Q: Much of this site on DNA protection during starvation protein is helical surface, where glycines and alanines lie among larger hydrophobic and charged residues. How can a minibinder grip such mixed chemistry?

Target: MEINTGMSSEQRATVGGGLAKLLADTYVLYLKTQNFHWNITGPEFFSLHKLTEMQYEEMAVGIDEIAERIRALGFYVEGSMEAFLNLSSVTEDHKVYPKHDLIHHLVEAHEVVIKDGRILSSLAEKENDPATVDLMGRRLGFHEKAAWMLRESL

Starting binder: GEEAREKMKKEVLKLAKKEIKKFEEAVENSDEDDEIIKEAAKETLKFLKVQLKKTKNDPDQLANLLLNAFGIKYVPQ

Modelled complex:
């Protein structure tokens, strides 16, 4: 079915590619956050458990919005863990790390997503896609706040 | 029928591969100076290759890819 929304097919493919990268990075970060949430212990348990719960729940909503934007632009969403890990610049924590290091890893992962979102926002503006610019503004706001709150937990 | 769908799949797949190859060559031969635009083009190429891989066995999805990514409407002969 032909899409006739005032974006060219080239513009839609360009933005779609950026969204797919962001989707992968965000999904790996989502799982990193949830994994931390499951395994946190010690004096800060309640606060960090609740903070990271709020964060991964918000990311679940953000992930859905990113994926649905890819679909609205006319493209298949690649939704497999293998594909996300192959595409993502966010890395998993395969070893046991001290809490301080895990929080630092989460901050770094948020910064990967923030940089991806900032680049995609600039690209979407150039490609006449204000809807994706708006989505990036909301994603950036969330991730920058999340990173700040995690930094304050160090 | 089955034979018509298989014929359409082969024809659309050939066209989609051709367009992705043209795009790949354009990316490889680009004299673009802006690093953001250069990286975006490489990401677009990777994205299109994934799109092709995931749709290659369904002629309707292949036709949608050809249309949505390249603006080419498939018309059966």
């Amino acid at each position: 079915m032909e899409i006739n929304t005032g974006m060219s097919s080239e513009q839609r493919a360009t933005v779609g590619g950026g969204l797919a990268k962001l989707l992968a990075d965000t999904y790996v970060l989502y799982l990193k956050t949830q994994n931390f949430h499951w395994n946190i212990t010690g004096p800060e348990f309640f606060s960090l458990h609740k903070l990271t719960e709020m964060q991964y729940e918000e990311m679940a909503v953000g992930i859905d919005e990113i994926a649905e934007r890819i679909r609205a632009l006319g493209f298949y969403v690649e939704g497999s863990m293998e594909a996300f890990l192959n595409l993502s610049s966010v890395t998993e924590d395969h070893k046991v790390y001290p809490k301080h290091d895990l929080i630092h890893h989460l901050v770094e992962a948020h910064e990967v997503v923030i940089k991806d979102g900032r680049i995609l926002s600039s690209l979407a503006e150039k490609e006449n896609d204000p809807a994706t610019v708006d989505l990036m503004g909301r994603r950036l706001g969330f991730h920058e706040k999340a990173a700040w709150m995690l930094r304050e937990s160090l | 029928g089955e034979e018509a769908r298989e014929k359409m799949k082969k024809e659309v797949l050939k066209l989609a591969k051709k367009e992705i190859k043209k795009f790949e060559e354009a990316v490889e031969n680009s004299d673009e100076d802006d690093e953001i635009i250069k990286e975006a083009a490489k990401e677009t190429l990777k994205f299109l290759k994934v799109q092709l891989k995931k749709t290659k066995n369904d002629p309707d999805q292949l036709a949608n890819l050809l249309l949505n990514a390249f603006g080419i409407k498939y018309v059966p002969q």

A: Each variant is compared with the parent sequence, the best design so far. The structures, and whether binding rises or falls, come from computation and have no experimental confirmation.

Q: In binder helix 2, F47 rests on target G16, G17, A20 and F75. What does F47Q do?

A: It gives a far poorer predicted binder, with no reliable pose. The ring probably covers flat surface left open by the glycines, which a polar amide would do badly.

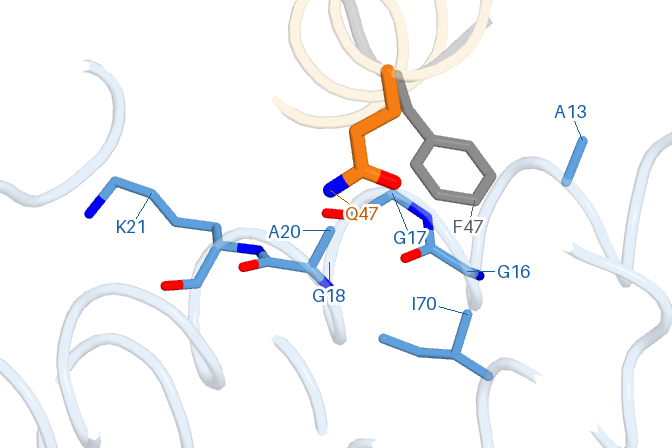
F47Q overlaid on the parent's pose near target G16, G17 and A20, with the old side chain gray, the new orange and target residues blue. Dashes in these pictures mark polar contacts in a single prediction; the text follows the consensus of the predictions, so the two can differ.

Q: Q51 touches target F75 and Y76 and hydrogen-bonds to the Y76 backbone. What about Q51S?

A: This is a much poorer predicted binder that cannot be placed confidently. Serine is likely too short to reach that backbone.

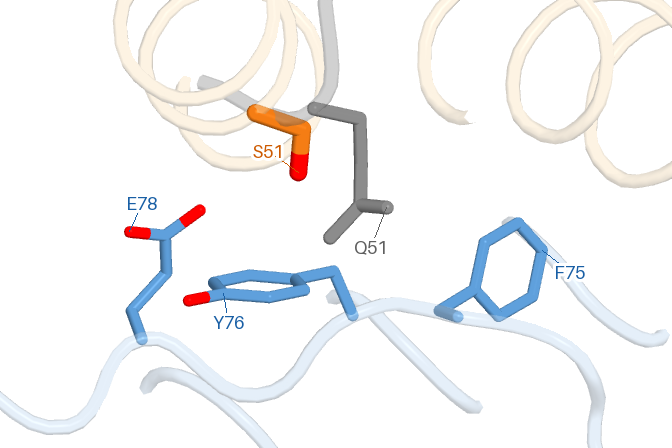
Q51S beside target F75, Y76 and E78.

Q: And F70H, in helix 3, where phenylalanine only grazes target S9?

A: The result is a far poorer predicted binder of uncertain pose. Its contacts don't explain this; F70 may support the binder's own fold.

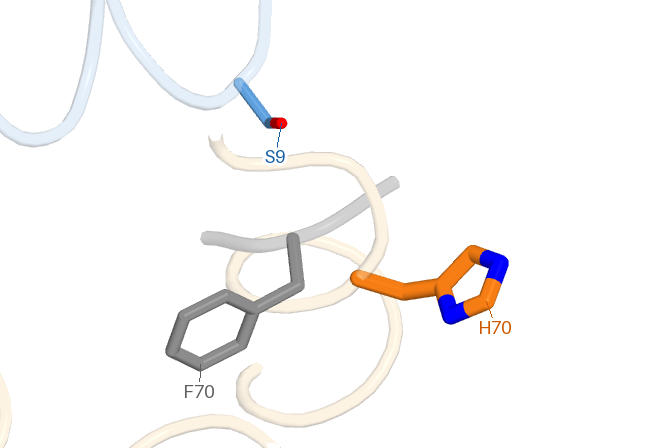
F70H beside target S9.

Q: K54, in helix 2, lies against target Y76 and forms a salt bridge with E78. How does K54G fare?

A: It is a far better predicted binder and becomes the parent sequence. Glycine hardly reaches either residue, binder N68 bonds to target R12 by side chain instead of backbone, and binder A69 leaves target F75. Perhaps accommodating lysine costs more than its salt bridge returns.

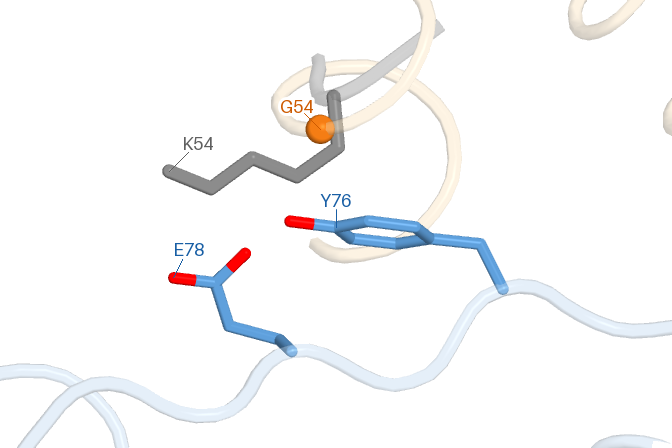
K54G beside target Y76 and E78.

Q: Q51N shortens the amide that meets target F75 and Y76. What follows?

A: A poorer predicted binder. Asparagine keeps the backbone hydrogen bond but loses the packing, suggesting that glutamine's length matters too.

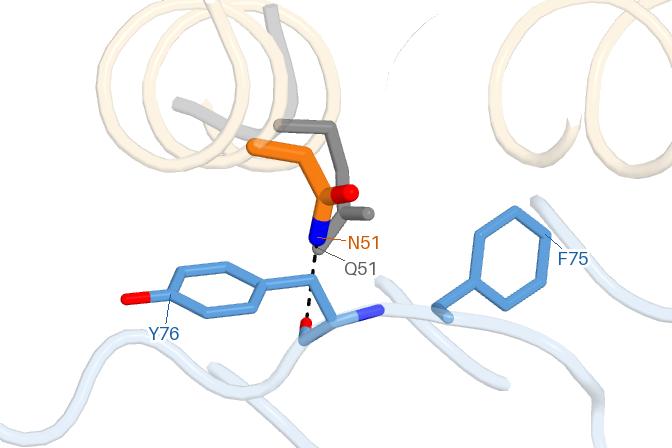
Q51N beside target F75 and Y76.

Q: F47 now also reaches target I70. What about F47L?

A: That variant is a much poorer predicted binder, lacking a dependable pose. Hydrophobicity alone seems insufficient without the broad, flat ring.

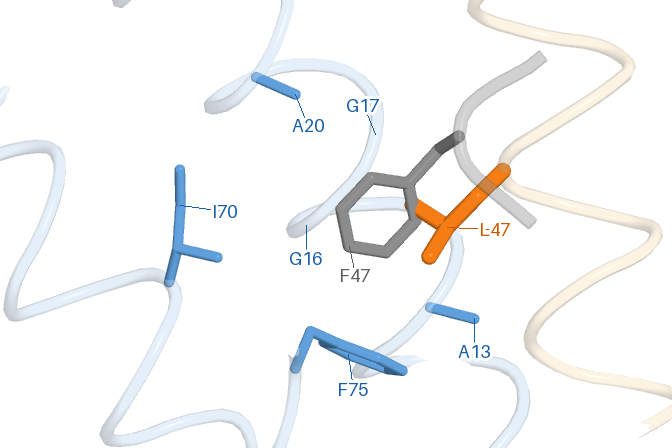
F47L near target G16, G17, I70 and F75.

Q: E43, in helix 2, skims target G17, G18 and K21. What does E43W do?

A: It makes a better predicted binder and is carried forward. Tryptophan lies against target G18, K21, D116 and I119, probably burying surface that glutamate leaves exposed.

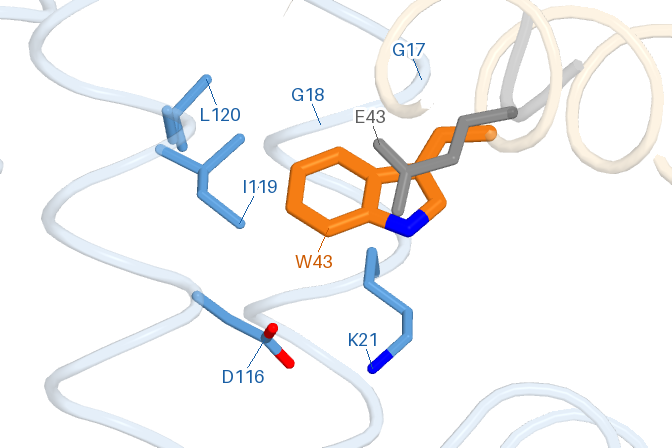
E43W among target G18, K21, D116 and I119.

Q: T44 touches target A13, and F47 covers the glycine patch. What about T44I with F47D?

A: Together they yield a far poorer predicted binder. I44 meets target T14, while D47 keeps only G17 and A20. Burying a charge is the likely problem, though neither edit is isolated.

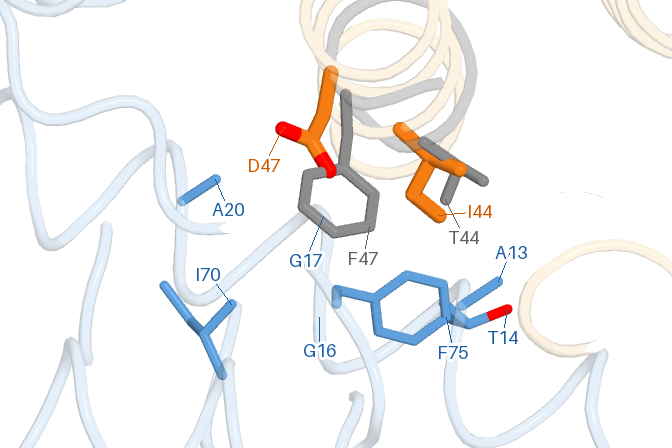
T44I and F47D near target T14, G17 and A20.

Q: W43R replaces the ring on target G18 and I119, and G71T alters a loop residue whose backbone bonds to target S9. How does the pair do?

A: It is a much poorer predicted binder. R43 forms a salt bridge with target D116 but sits near the positive K21, and T71 still bonds to S9. Repulsion, lost packing or a stiffer loop could each contribute.

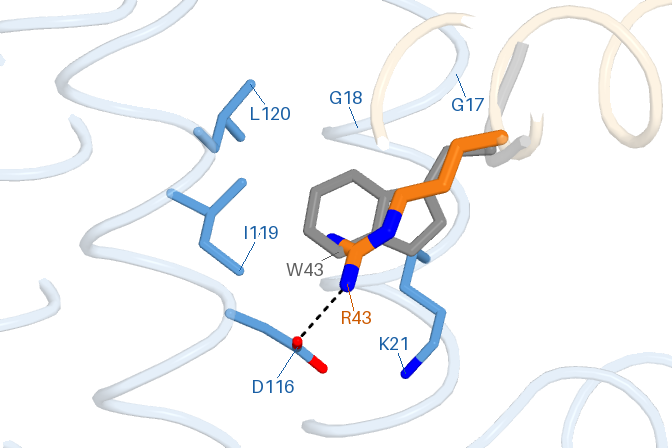
W43R near target K21, D116 and I119.

Q: E39, in helix 2, brushes target I119, while loop residue K73 has no lasting contact. What about E39F with K73L?

A: Neither a better nor a poorer predicted binder emerges, so the parent sequence stays. F39 gains target G18 and I119 while binder W43 loses them and D116, so the rings may compete for one surface.

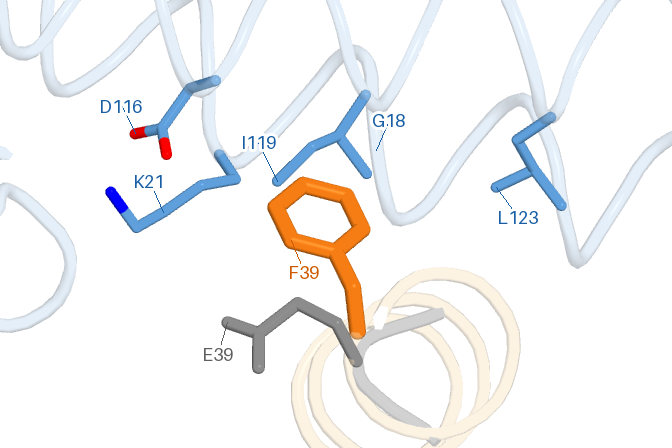
E39F near target G18, D116 and I119.

Q: And Q51Y with F70S, changing the residues that bond to target Y76 and graze S9?

A: They make a far poorer predicted binder. Y51 touches target F75 and Y76 without the hydrogen bond, and S70 has no steady partner. Both positions are sensitive alone, so either could be responsible.

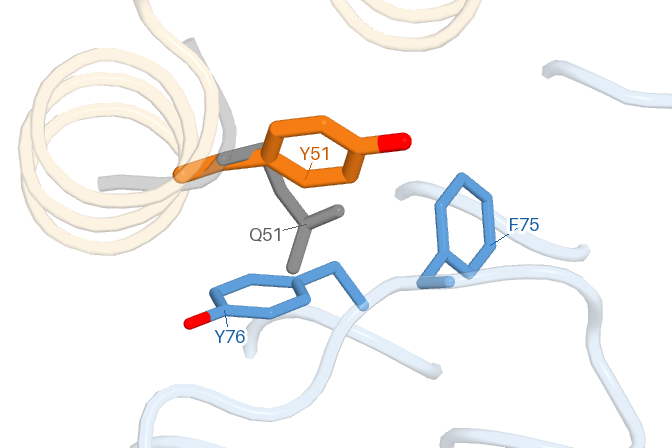
Q51Y beside target F75 and Y76.

Q: In the current parent sequence, A69 of helix 3 touches target F75. What does A69L do?

A: A much poorer predicted binder results. Leucine adds target A13, but binder N68 loses its packing against target G74 and F75, as though the bulk pushes it away.

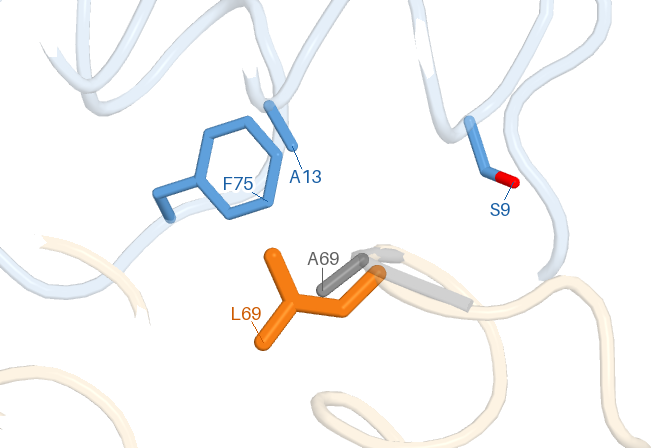
A69L near target S9, A13 and F75.

Q: W43 spans target G18, K21, D116 and I119. What about W43A?

A: It is a far poorer predicted binder. Alanine merely brushes target G17, supporting the idea that tryptophan's coverage matters.

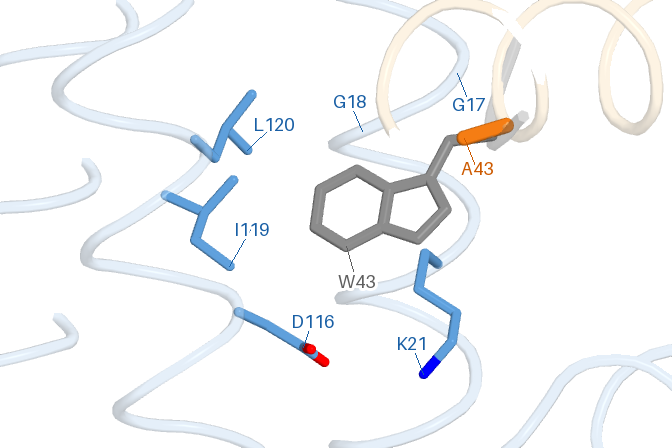
W43A near target G17, K21 and I119.

Q: E39 skims target I119, and A40 rests on L123. How do E39L and A40G fare together?

A: They give a better predicted binder, and both enter the parent sequence. L39 settles against target I119, while G40 scarcely reaches L123. Leucine may add hydrophobic contact without displacing W43, but the credit cannot be assigned.

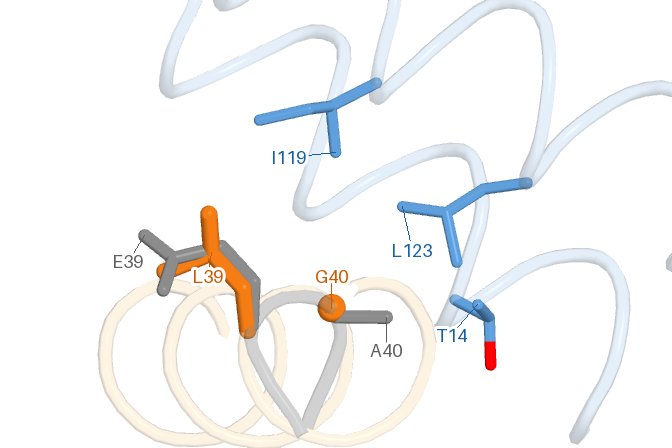
E39L and A40G near target I119 and L123.

Q: What about G40F with T44H, at positions facing target L123 and A13?

A: This pair is a much poorer predicted binder. F40 meets target L123 and H44 meets A13 and T14, but binder I36 and I37 lose target S122, L123 and K126. Added bulk may lift that end of the helix.

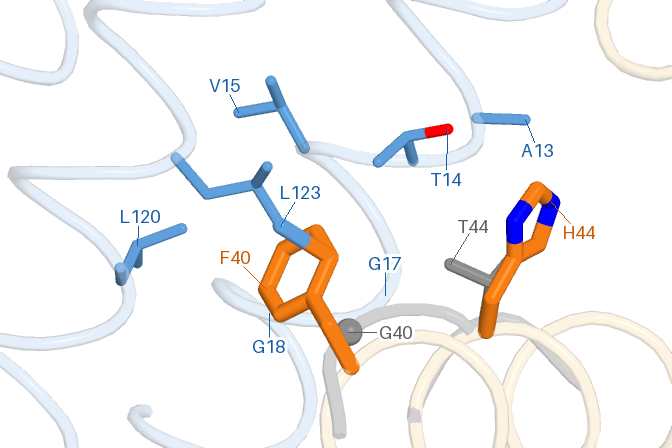
G40F and T44H near target A13, T14 and L123.

Q: And A69H, where alanine sits against target F75?

A: That makes a poorer predicted binder. Histidine trades F75 for target A13; like leucine, it seems too large here.

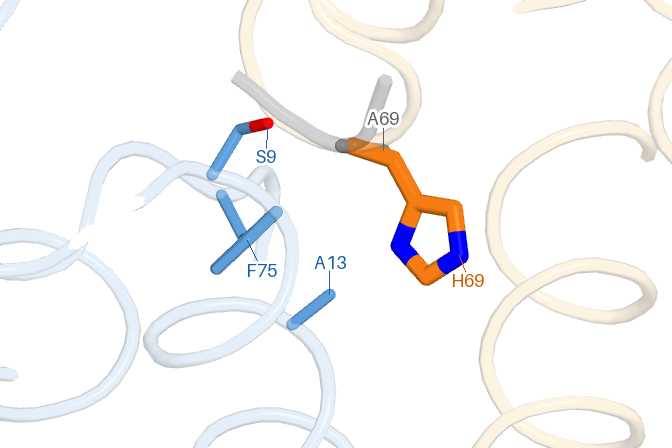
A69H near target A13 and F75.

Q: What does T44H do alone, replacing the threonine on target A13?

A: It is about as good a predicted binder as the parent sequence, which stays. Histidine keeps A13 and adds a hydrogen bond to target T14 without evident benefit. This points to G40F, alone or in combination, as the earlier pair's problem.

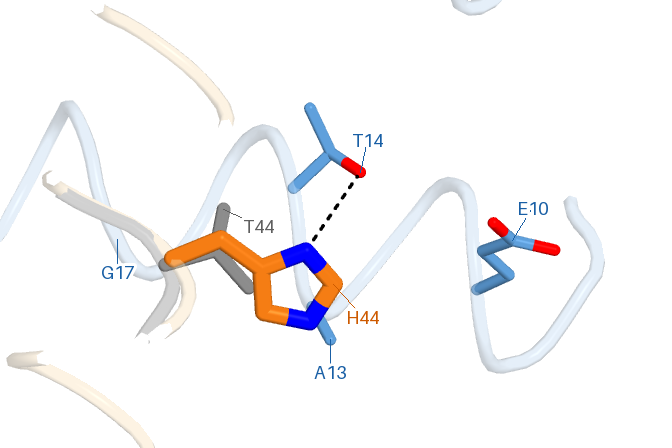
T44H beside target A13 and T14.

Q: What about F47Q with K73E, changing the ring on the target's glycine patch and a loop residue without steady contact?

A: The variant is a far poorer predicted binder. The pose shifts, Q47 holds only target G17 and A20, and E73 finds no partner. Given its effect alone, F47Q is the likely cause.

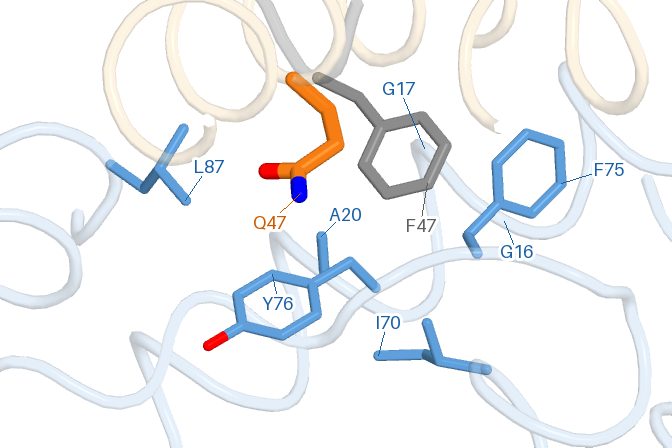
F47Q near target G17, A20, I70 and F75.

Q: T55, in helix 2, leans on target Y76. How does T55I fare?

A: It gives a comparable predicted binder and is not kept. Isoleucine also touches Y76, so threonine's hydroxyl appears dispensable.

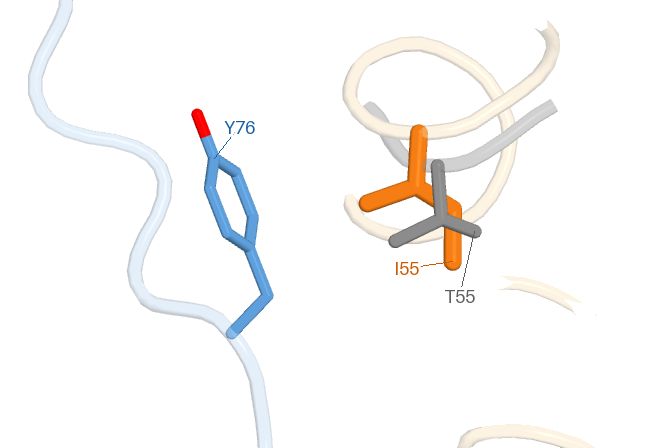
T55I beside target Y76.

Q: Which design comes out best overall?

A: The one carrying E39L, A40G, E43W and K54G, a far better predicted binder than the start, with a confidently modelled interface.

Final sequence: GEEAREKMKKEVLKLAKKEIKKFEEAVENSDEDDEIIKLGAKWTLKFLKVQLKGTKNDPDQLANLLLNAFGIKYVPQ

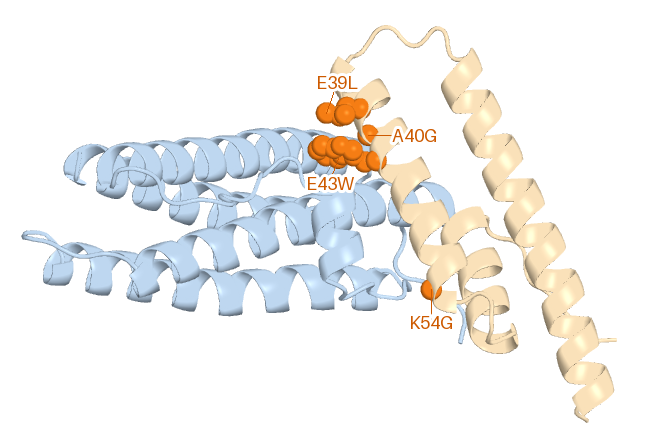
The final complex, with the target pale blue, the binder pale orange and side chains that differ from the start as orange spheres.

Q: What does this target want from a binder?

A: The predictions favor two aromatic anchors on helix 2: F47 over target G16, G17, A20, I70 and F75, and W43 across target G18, K21, D116 and I119. They also favor glutamine at 51, long enough both to pack and to bond to the target's Y76 backbone. Glycine is preferred over lysine at 54, and L39 works alongside a small residue at 40. In helix 3, a small A69 suits its neighbor N68, which bonds to target R12 and G74, and F70 is best retained despite its slight contact.

They disfavor polar or aliphatic replacements for F47, trimming W43 to alanine, shortening Q51, and bulk at 69 and probably 40. An extra contact offers little predicted gain when it costs a neighbor its grip.